# Side-chain edits in a minibinder against MraZ

The target was the transcriptional regulator MraZ from Actinomycetota.

Target sequence: MAFRGHFEHALDAKNRLNVPARIRAAFSGGLVLAQGLEPCVTIWTPDEFERWTQSFLADLNPLSPERRKLTRYFAGTSFDAELDSAGRVILNQALLEHAGIERELVIVGNLDHLEVWDRRRWGEERTALGNEISGIAESLGHPS

Starting binder sequence: DSIKEYSLNDINVKYDEKRFIAALEGDGKTYTETPENPDVSVTRDVDKNILYVEVDNKIYEFKLKGKGIRKARVTDQNGKLLEEKIAQ

Here is the predicted structure of the unmutated complex.
């Protein structure tokens, strides 16, 4: 399933995020919550997280310090979770600190996973992307 | 002013876009989302302009247009349609 669009939401007092009902069925087999490379939380199905980490690490020497650090970052700080009966999941303090989320947030589709951003920070990121995207597309080749 | 009001029949929704706080009134009941009331959840699908209010094991879906609700749907948590109303 490819995740698209964005949803505005707010954490409750127990720091629970309500996964939008329209996409909630994709997580019936569980979730992986991880820190993104950007200041955001990422939410994956277990299979997509495994696929992504394997593809990302496949070209790295397994004994290299870089590979060990990336593995520690992505696998060592990620968390398995499940939605509760109301379709909610707790964002732990480490995830909230990494993303800078207090209450208001945006859930953004990123095709094979979701990103969860602080609402104000997402507004800044979207503006920055609007200014940069043509240059990025040109540097990667001819868009068609 | 960040507070918006929407109505369809006897259902009234007040929604604060800045704080993501909503009050839902209908059938003699009132629900208000706050951080301290975890039994009410409000989500906005920005692209489709849909407001979701989850409460009392129901999902209220309000398709918004201007100051009104174009369509209201109520489902249970499994997605079974319980009620639907379309504005005239």
């Amino acid at each position: 399933m490819a995740f698209r669009g964005h949803f505005e939401h707010a954490l409750d007092a127990k720091n629970r995020l309500n996964v939008p009902a329209r996409i909630r069925a994709a997580f019936s087999g569980g979730l992986v919550l991880a820190q993104g490379l950007e200041p955001c939380v990422t939410i994956w199905t277990p299979d997509e997280f495994e696929r992504w980490t394997q593809s990302f690490l496949a070209d790295l020497n397994p004994l290299s310090p870089e590979r060990r650090k990336l593995t520690r970052y992505f696998a060592g700080t990620s968390f398995d979770a499940e939605l509760d009966s109301a379709g909610r999941v707790i964002l732990n303090q480490a995830l909230l600190e990494h993303a800078g989320i207090e209450r208001e947030l945006v859930i953004v589709g990123n095709l094979d996973h979701l990103e969860v951003w602080d609402r104000r920070r997402w507004g800044e990121e979207r503006t920055a992307l609007g200014n940069e995207i043509s240059g990025i597309a040109e540097s990667l080749g001819h868009p068609s | 002013d960040s507070i918006k009001e929407y109505s369809l029949n006897d259902i009234n929704v007040k929604y604060d876009e800045k704080r993501f706080i909503a009050a839902l009134e209908g059938d003699g009941k009132t629900y208000t989302e706050t951080p301290e009331n975890p039994d009410v959840s409000v989500t906005r699908d920005v692209d489709k302009n849909i407001l979701y209010v989850e409460v009392d094991n129901k999902i209220y879906e309000f398709k918004l247009k201007g100051k009104g609700i174009r369509k209201a749907r109520v489902t249970d948590q499994n997605g079974k349609l319980l009620e639907e109303k379309i504005a005239q």

All complexes described here were computed, and the binding outcomes drawn from them are predictions, not measurements.

## The target's R22 region and the interface margins

The first candidate carried D45E, in binder strand 5, where the aspartate lay against target F7. It was a better predicted binder than the starting design and became the parent sequence. E45 kept the F7 contact and also packed against target R22, forming a salt bridge with it, while binder I59 gained a contact with target A21. The extra methylene of glutamate probably let the same negative charge reach an arginine that aspartate could not.

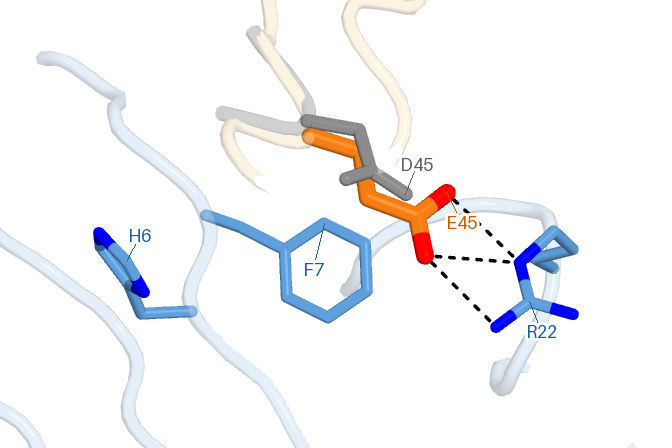
Binder edit D45E is shown with the old side chain in gray, the new one in orange, and target H6, F7 and R22 in blue. Only one of the repeated predictions is pictured each time, with dashes for its possible hydrogen bonds; only those that persist from model to model count as bonds in the text.

Q77F changed a binder loop residue that only grazed target R24 and S85. The score was essentially unchanged, and the edit was not kept. The phenylalanine rested on target A86, but a contact with so small a side chain may have buried too little surface to matter.

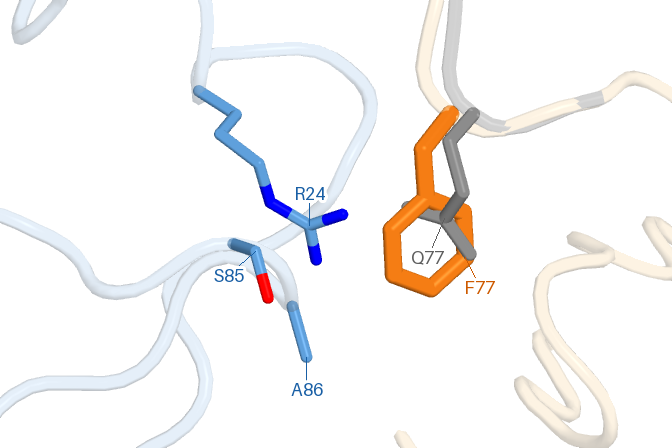
Binder edit Q77F is shown with target R24, S85 and A86.

K48S replaced a binder loop lysine that lay against target R22. This candidate was on a par with the parent sequence, which stayed in place. The serine made no lasting contact with the target. Lost packing may have offset the relief of removing a positive charge near an arginine, or both effects may have been small.

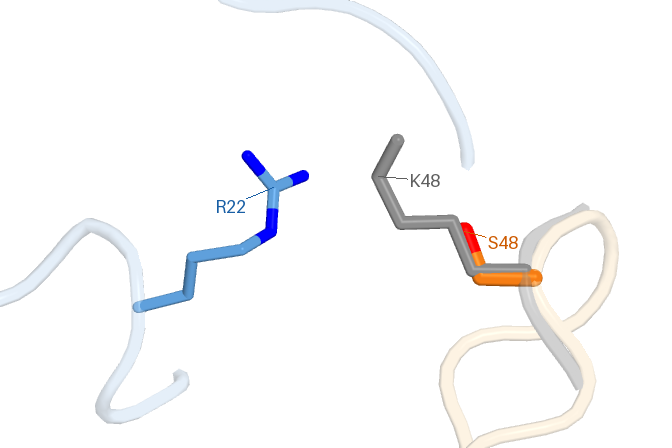
Binder edit K48S is shown beside target R22.

E45K reversed the charge of the strand 5 glutamate that touched target F7 and paired with target R22. The candidate was far inferior by the score and was discarded. K45 still lay against F7 but no longer engaged R22, which was now contacted by binder Y52. Aspartate, glutamate and lysine all reached F7, so the differences among them most likely came from R22, which appeared to favor an acid long enough to pair with it.

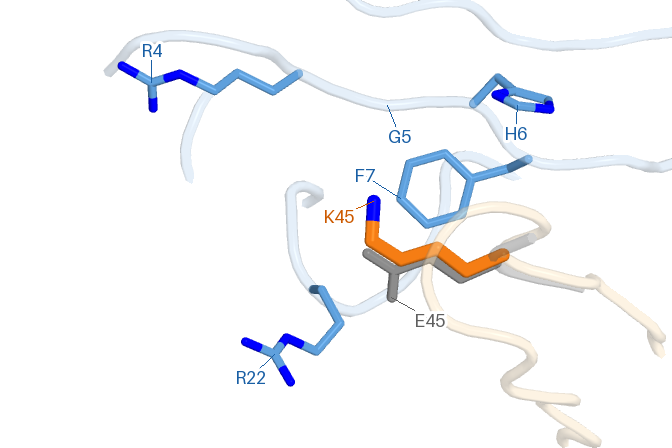
Binder edit E45K is shown with target R4, G5, H6, F7 and R22.

A22L enlarged a residue in binder strand 3 that had no persistent contact with the target. The modelled interface was about as good as before, and alanine was retained. The leucine found no target partner either, and binder I59 lost its contact with target A21. Added hydrophobic bulk presumably offered little at a position that did not engage the target.

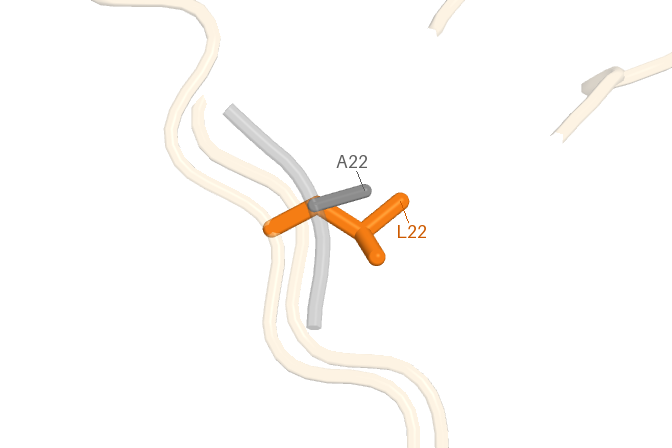
Binder edit A22L is shown, with no target residue near enough to be drawn.

## Target R119 and the H6 to A10 strand

K18D placed an acid in a binder loop where the lysine had only brushed target E104 and R119. The modelled interface improved, and the edit joined D45E in the parent sequence. D18 formed both a salt bridge and a backbone hydrogen bond with target R119. Exchanging a positive charge for a negative one beside this arginine probably turned a marginal approach into an attractive one.

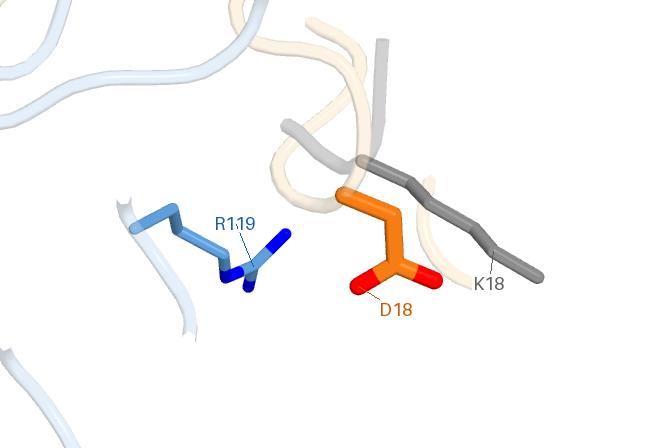
Binder edit K18D is shown beside target R119.

E45K/D47N removed two binder acids: E45, which contacted target F7 and R22, and the loop residue D47, which lay at the fringe of target G5 and H6. The result was a much poorer predicted binder, and neither edit was adopted. The binder could not be placed on the target with confidence, so no new contacts could be assigned. The earlier result for E45K alone suggested that the charge reversal contributed, but the effect of D47N could not be separated.

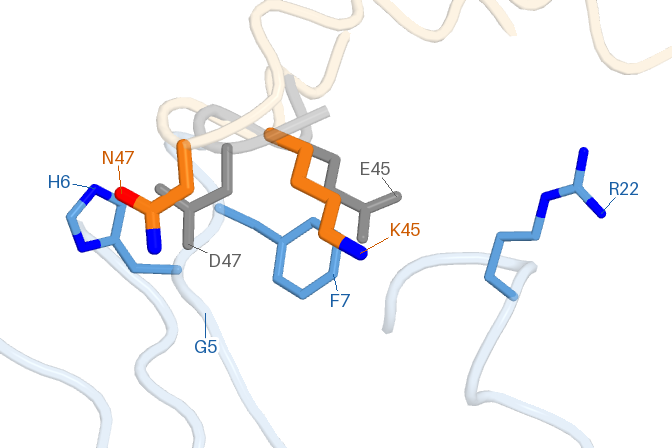
Binder edits E45K/D47N are shown with target G5, H6, F7 and R22.

V46S altered the loop residue just after binder strand 5. The valine packed against target H6 and E8, and its backbone was hydrogen-bonded to that of H6. The modelled interface deteriorated sharply, so valine stayed. Serine made a hydrogen bond to target E8 but lost both the packing and the backbone pairing. Binder Y15, T43 and E45 also lost interactions with target E8, P20 and R22, respectively, and binder K48 came near the positive charge of R22. The branched, nonpolar valine likely held this stretch of backbone against the target strand in a way that a small polar residue could not.

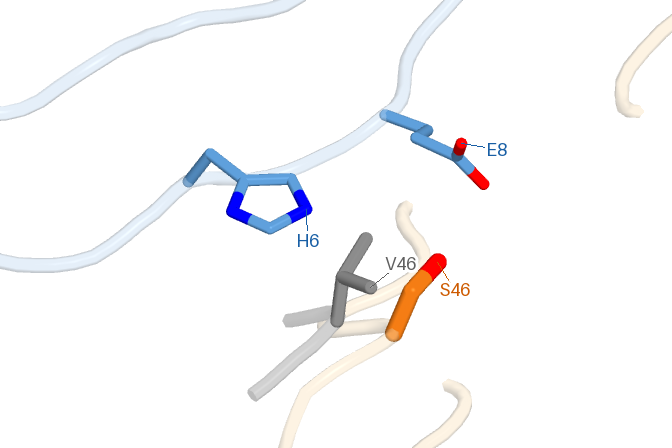
Binder edit V46S is shown with target H6 and E8.

F20R introduced a charge in binder strand 3, where the phenylalanine sat among target E8, H9, E104 and R119. The candidate was inferior to the parent sequence by the score and was set aside. R20 formed a salt bridge with E8 but packed only against that residue, and its charge lay close to target R119. Among other changes, the salt bridge from binder D18 to R119 disappeared. Because this patch of the target carries both charges, an arginine attracted by one neighbor was probably repelled by another, while also giving up the broad packing of the ring.

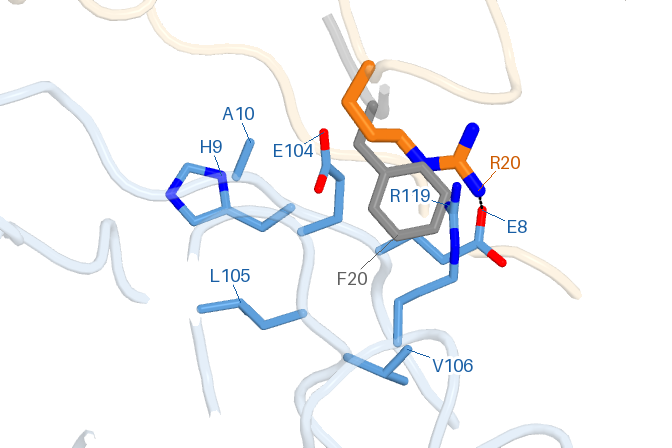
Binder edit F20R is shown with target E8, H9, A10, E104, L105, V106 and R119.

F20H exchanged the same phenylalanine, with its contacts to target E8, H9, E104 and R119, for a smaller and more polar ring. This was a poorer predicted binder and was not carried forward. The histidine lay along target E8, H9 and A10 but did not reach E104 or R119. Binder D18 again lost its salt bridge, and binder Y15 and T43 lost their links to target E8 and P20. Together with F20R, this suggested that position 20 suited a nonpolar side chain able to span the patch.

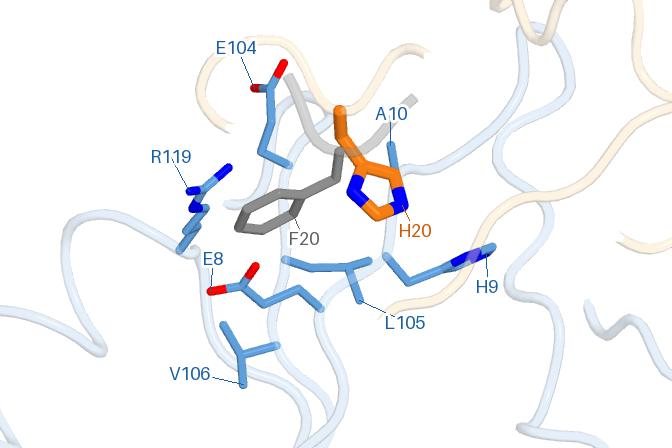
Binder edit F20H is shown among target E8 to A10, E104 to V106, and R119.

Y15F removed the hydroxyl through which a tyrosine in binder strand 2 was hydrogen-bonded to target E8. The modelled interface deteriorated, and the tyrosine was kept. F15 had no stable contact with the target. Binder D18 lost both its hydrogen bond and its salt bridge to target R119, binder F20 traded target E104 for A10, and binder R44 and K48 came near target R119 and R22, respectively. The hydroxyl may therefore have helped to position the surrounding interface in this parent sequence.

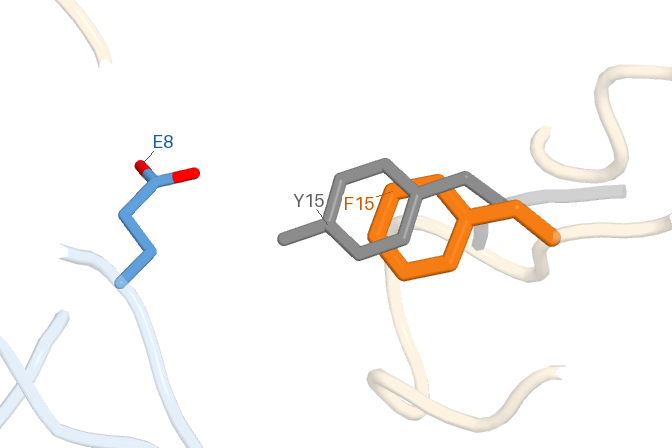
Binder edit Y15F is shown beside target E8.

## The target's A13, R103 and S85 loops

P35W replaced a binder loop proline that lay against target R103 and shared a backbone hydrogen bond with target A13. By the score, the candidate was far inferior, and the parent sequence was unchanged. The tryptophan touched target D12, A13 and R103, but the backbone bond was gone. So were the interactions of binder Y15 with target E8 and binder T43 with target P20, along with the D18 salt bridge. Proline restricts backbone geometry and probably held the loop in a shape suited to A13, which the added bulk could not make up for.

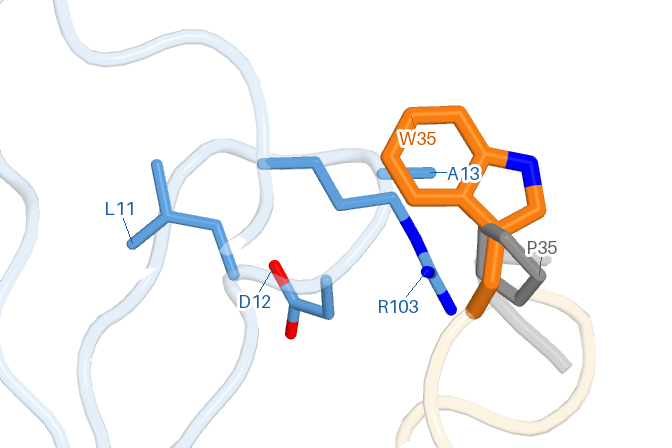
Binder edit P35W is shown with target L11, D12, A13 and R103.

F20L/I21E changed adjacent residues in binder strand 3. F20 contacted target E8, H9, E104 and R119, whereas I21 only skimmed target A10 and R103. The candidate was superior by the score, and both edits entered the parent sequence. L20 reached the same target residues as the phenylalanine, and E21 packed against R103 and formed a salt bridge with it. The gain came despite loss of the binder's Y15 hydrogen bond, D18 salt bridge and P35 packing, and despite binder K48 approaching target R22. A plausible reading was that leucine preserved the nonpolar packing while glutamate added a charge pair, although this candidate alone could not apportion the benefit.

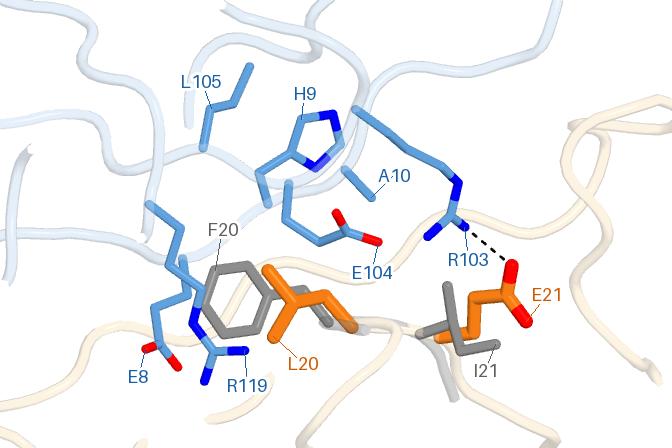
Binder edits F20L/I21E are shown with target E8, H9, A10, R103, E104, L105 and R119.

E21Q replaced the glutamate paired with target R103 by a neutral amide of nearly the same size. It gave a much poorer predicted binder and was rejected. Q21 made no lasting target contact, and the binder shifted on the target. Binder E17 and R19 lost their backbone hydrogen bonds to target R119 and R103, while binder S41 gained packing against target N18. Since the side chain's shape had hardly changed, the negative charge at position 21 appeared to be what anchored this end of the interface.

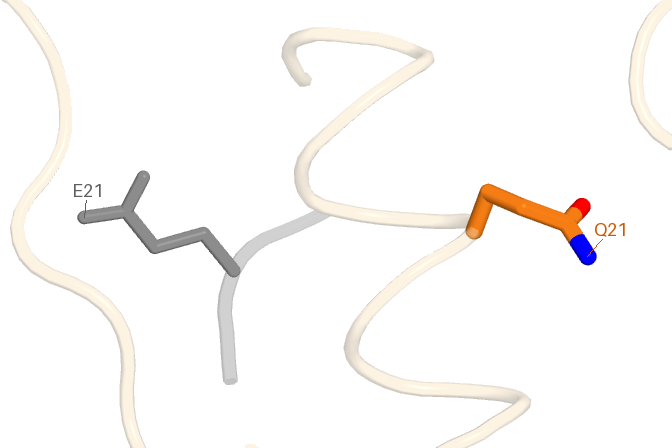
Binder edit E21Q is shown with the old binder overlaid on the new pose and no target residue near enough to be drawn.

Q77M returned to the binder loop glutamine at the edge of target R24 and S85. The candidate was roughly level with the parent sequence by the score, and glutamine remained. Methionine made only glancing contact with target R24 and A86. As with phenylalanine, a more hydrophobic side chain made little difference, probably because the position was too peripheral.

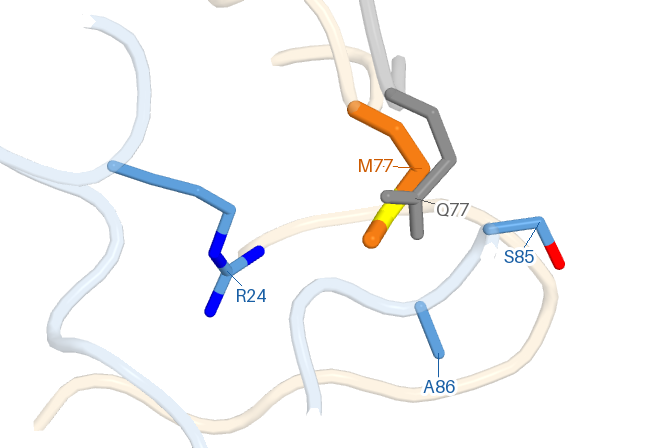
Binder edit Q77M is shown with target R24, S85 and A86.

R19M/E21L put nonpolar side chains at two binder positions next to target R103. The loop residue R19 made a backbone hydrogen bond to R103 despite their like charges, and E21 supplied the salt bridge. The modelled interface deteriorated greatly, and neither edit was kept. Neither new residue held a contact with the target, and the binder moved. Binder E17 lost its hydrogen bond to target R119 and binder L20 came away from target E8 and H9, although binder S41 gained packing against target N18. The resemblance to E21Q suggested that losing the acid could account for the decline, leaving the effect of R19M unresolved.

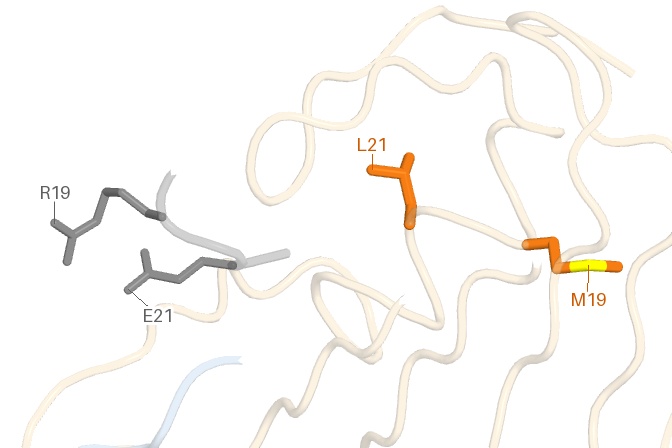
Binder edits R19M/E21L are shown with the old binder overlaid on the new pose and no target residue near enough to be drawn.

## The whole interface

The best design carried K18D/F20L/I21E/D45E. It was a far better predicted binder than the starting design, and its interface was modelled with confidence.

Final binder sequence: DSIKEYSLNDINVKYDEDRLEAALEGDGKTYTETPENPDVSVTREVDKNILYVEVDNKIYEFKLKGKGIRKARVTDQNGKLLEEKIAQ

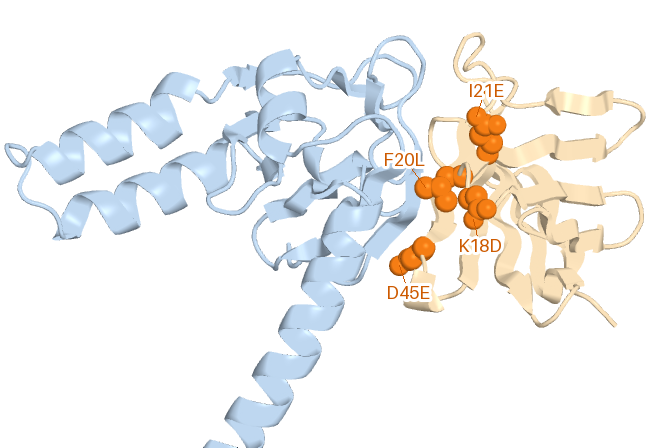
The final complex is shown with the target in pale blue, the binder in pale orange, and the side chains that differ from the start as orange spheres.

The predictions favored a binder that laid residues 42 to 46 along target H6 to H9. Binder R44 and V46 paired backbone to backbone with target E8 and H6, R44 also formed a salt bridge with E8, and binder T43 and E45 lay against target F7. Valine was preferred to serine at binder position 46, and proline to tryptophan at position 35, in each case preserving a backbone hydrogen bond. Binder position 20 suited a nonpolar residue, phenylalanine or leucine, spanning target E8, H9, E104 and R119.

Around this core, the predictions favored acids facing the target's arginines: glutamate at binder position 45 for R22, glutamate at 21 for R103, and aspartate at 18 for R119, although D18 kept only its backbone hydrogen bond in the final complex. Binder E54 paired with target R24 but was never varied. Tyrosine was preferred to phenylalanine at binder position 15 when tested, though its hydrogen bond was later lost.

The predictions disfavored reversing the charge at binder position 45, neutralizing position 21, placing a polar or positive residue at position 20, and trading backbone hydrogen bonds for side-chain contacts. The edits tried at binder positions 22, 48 and 77 made little difference to predicted binding.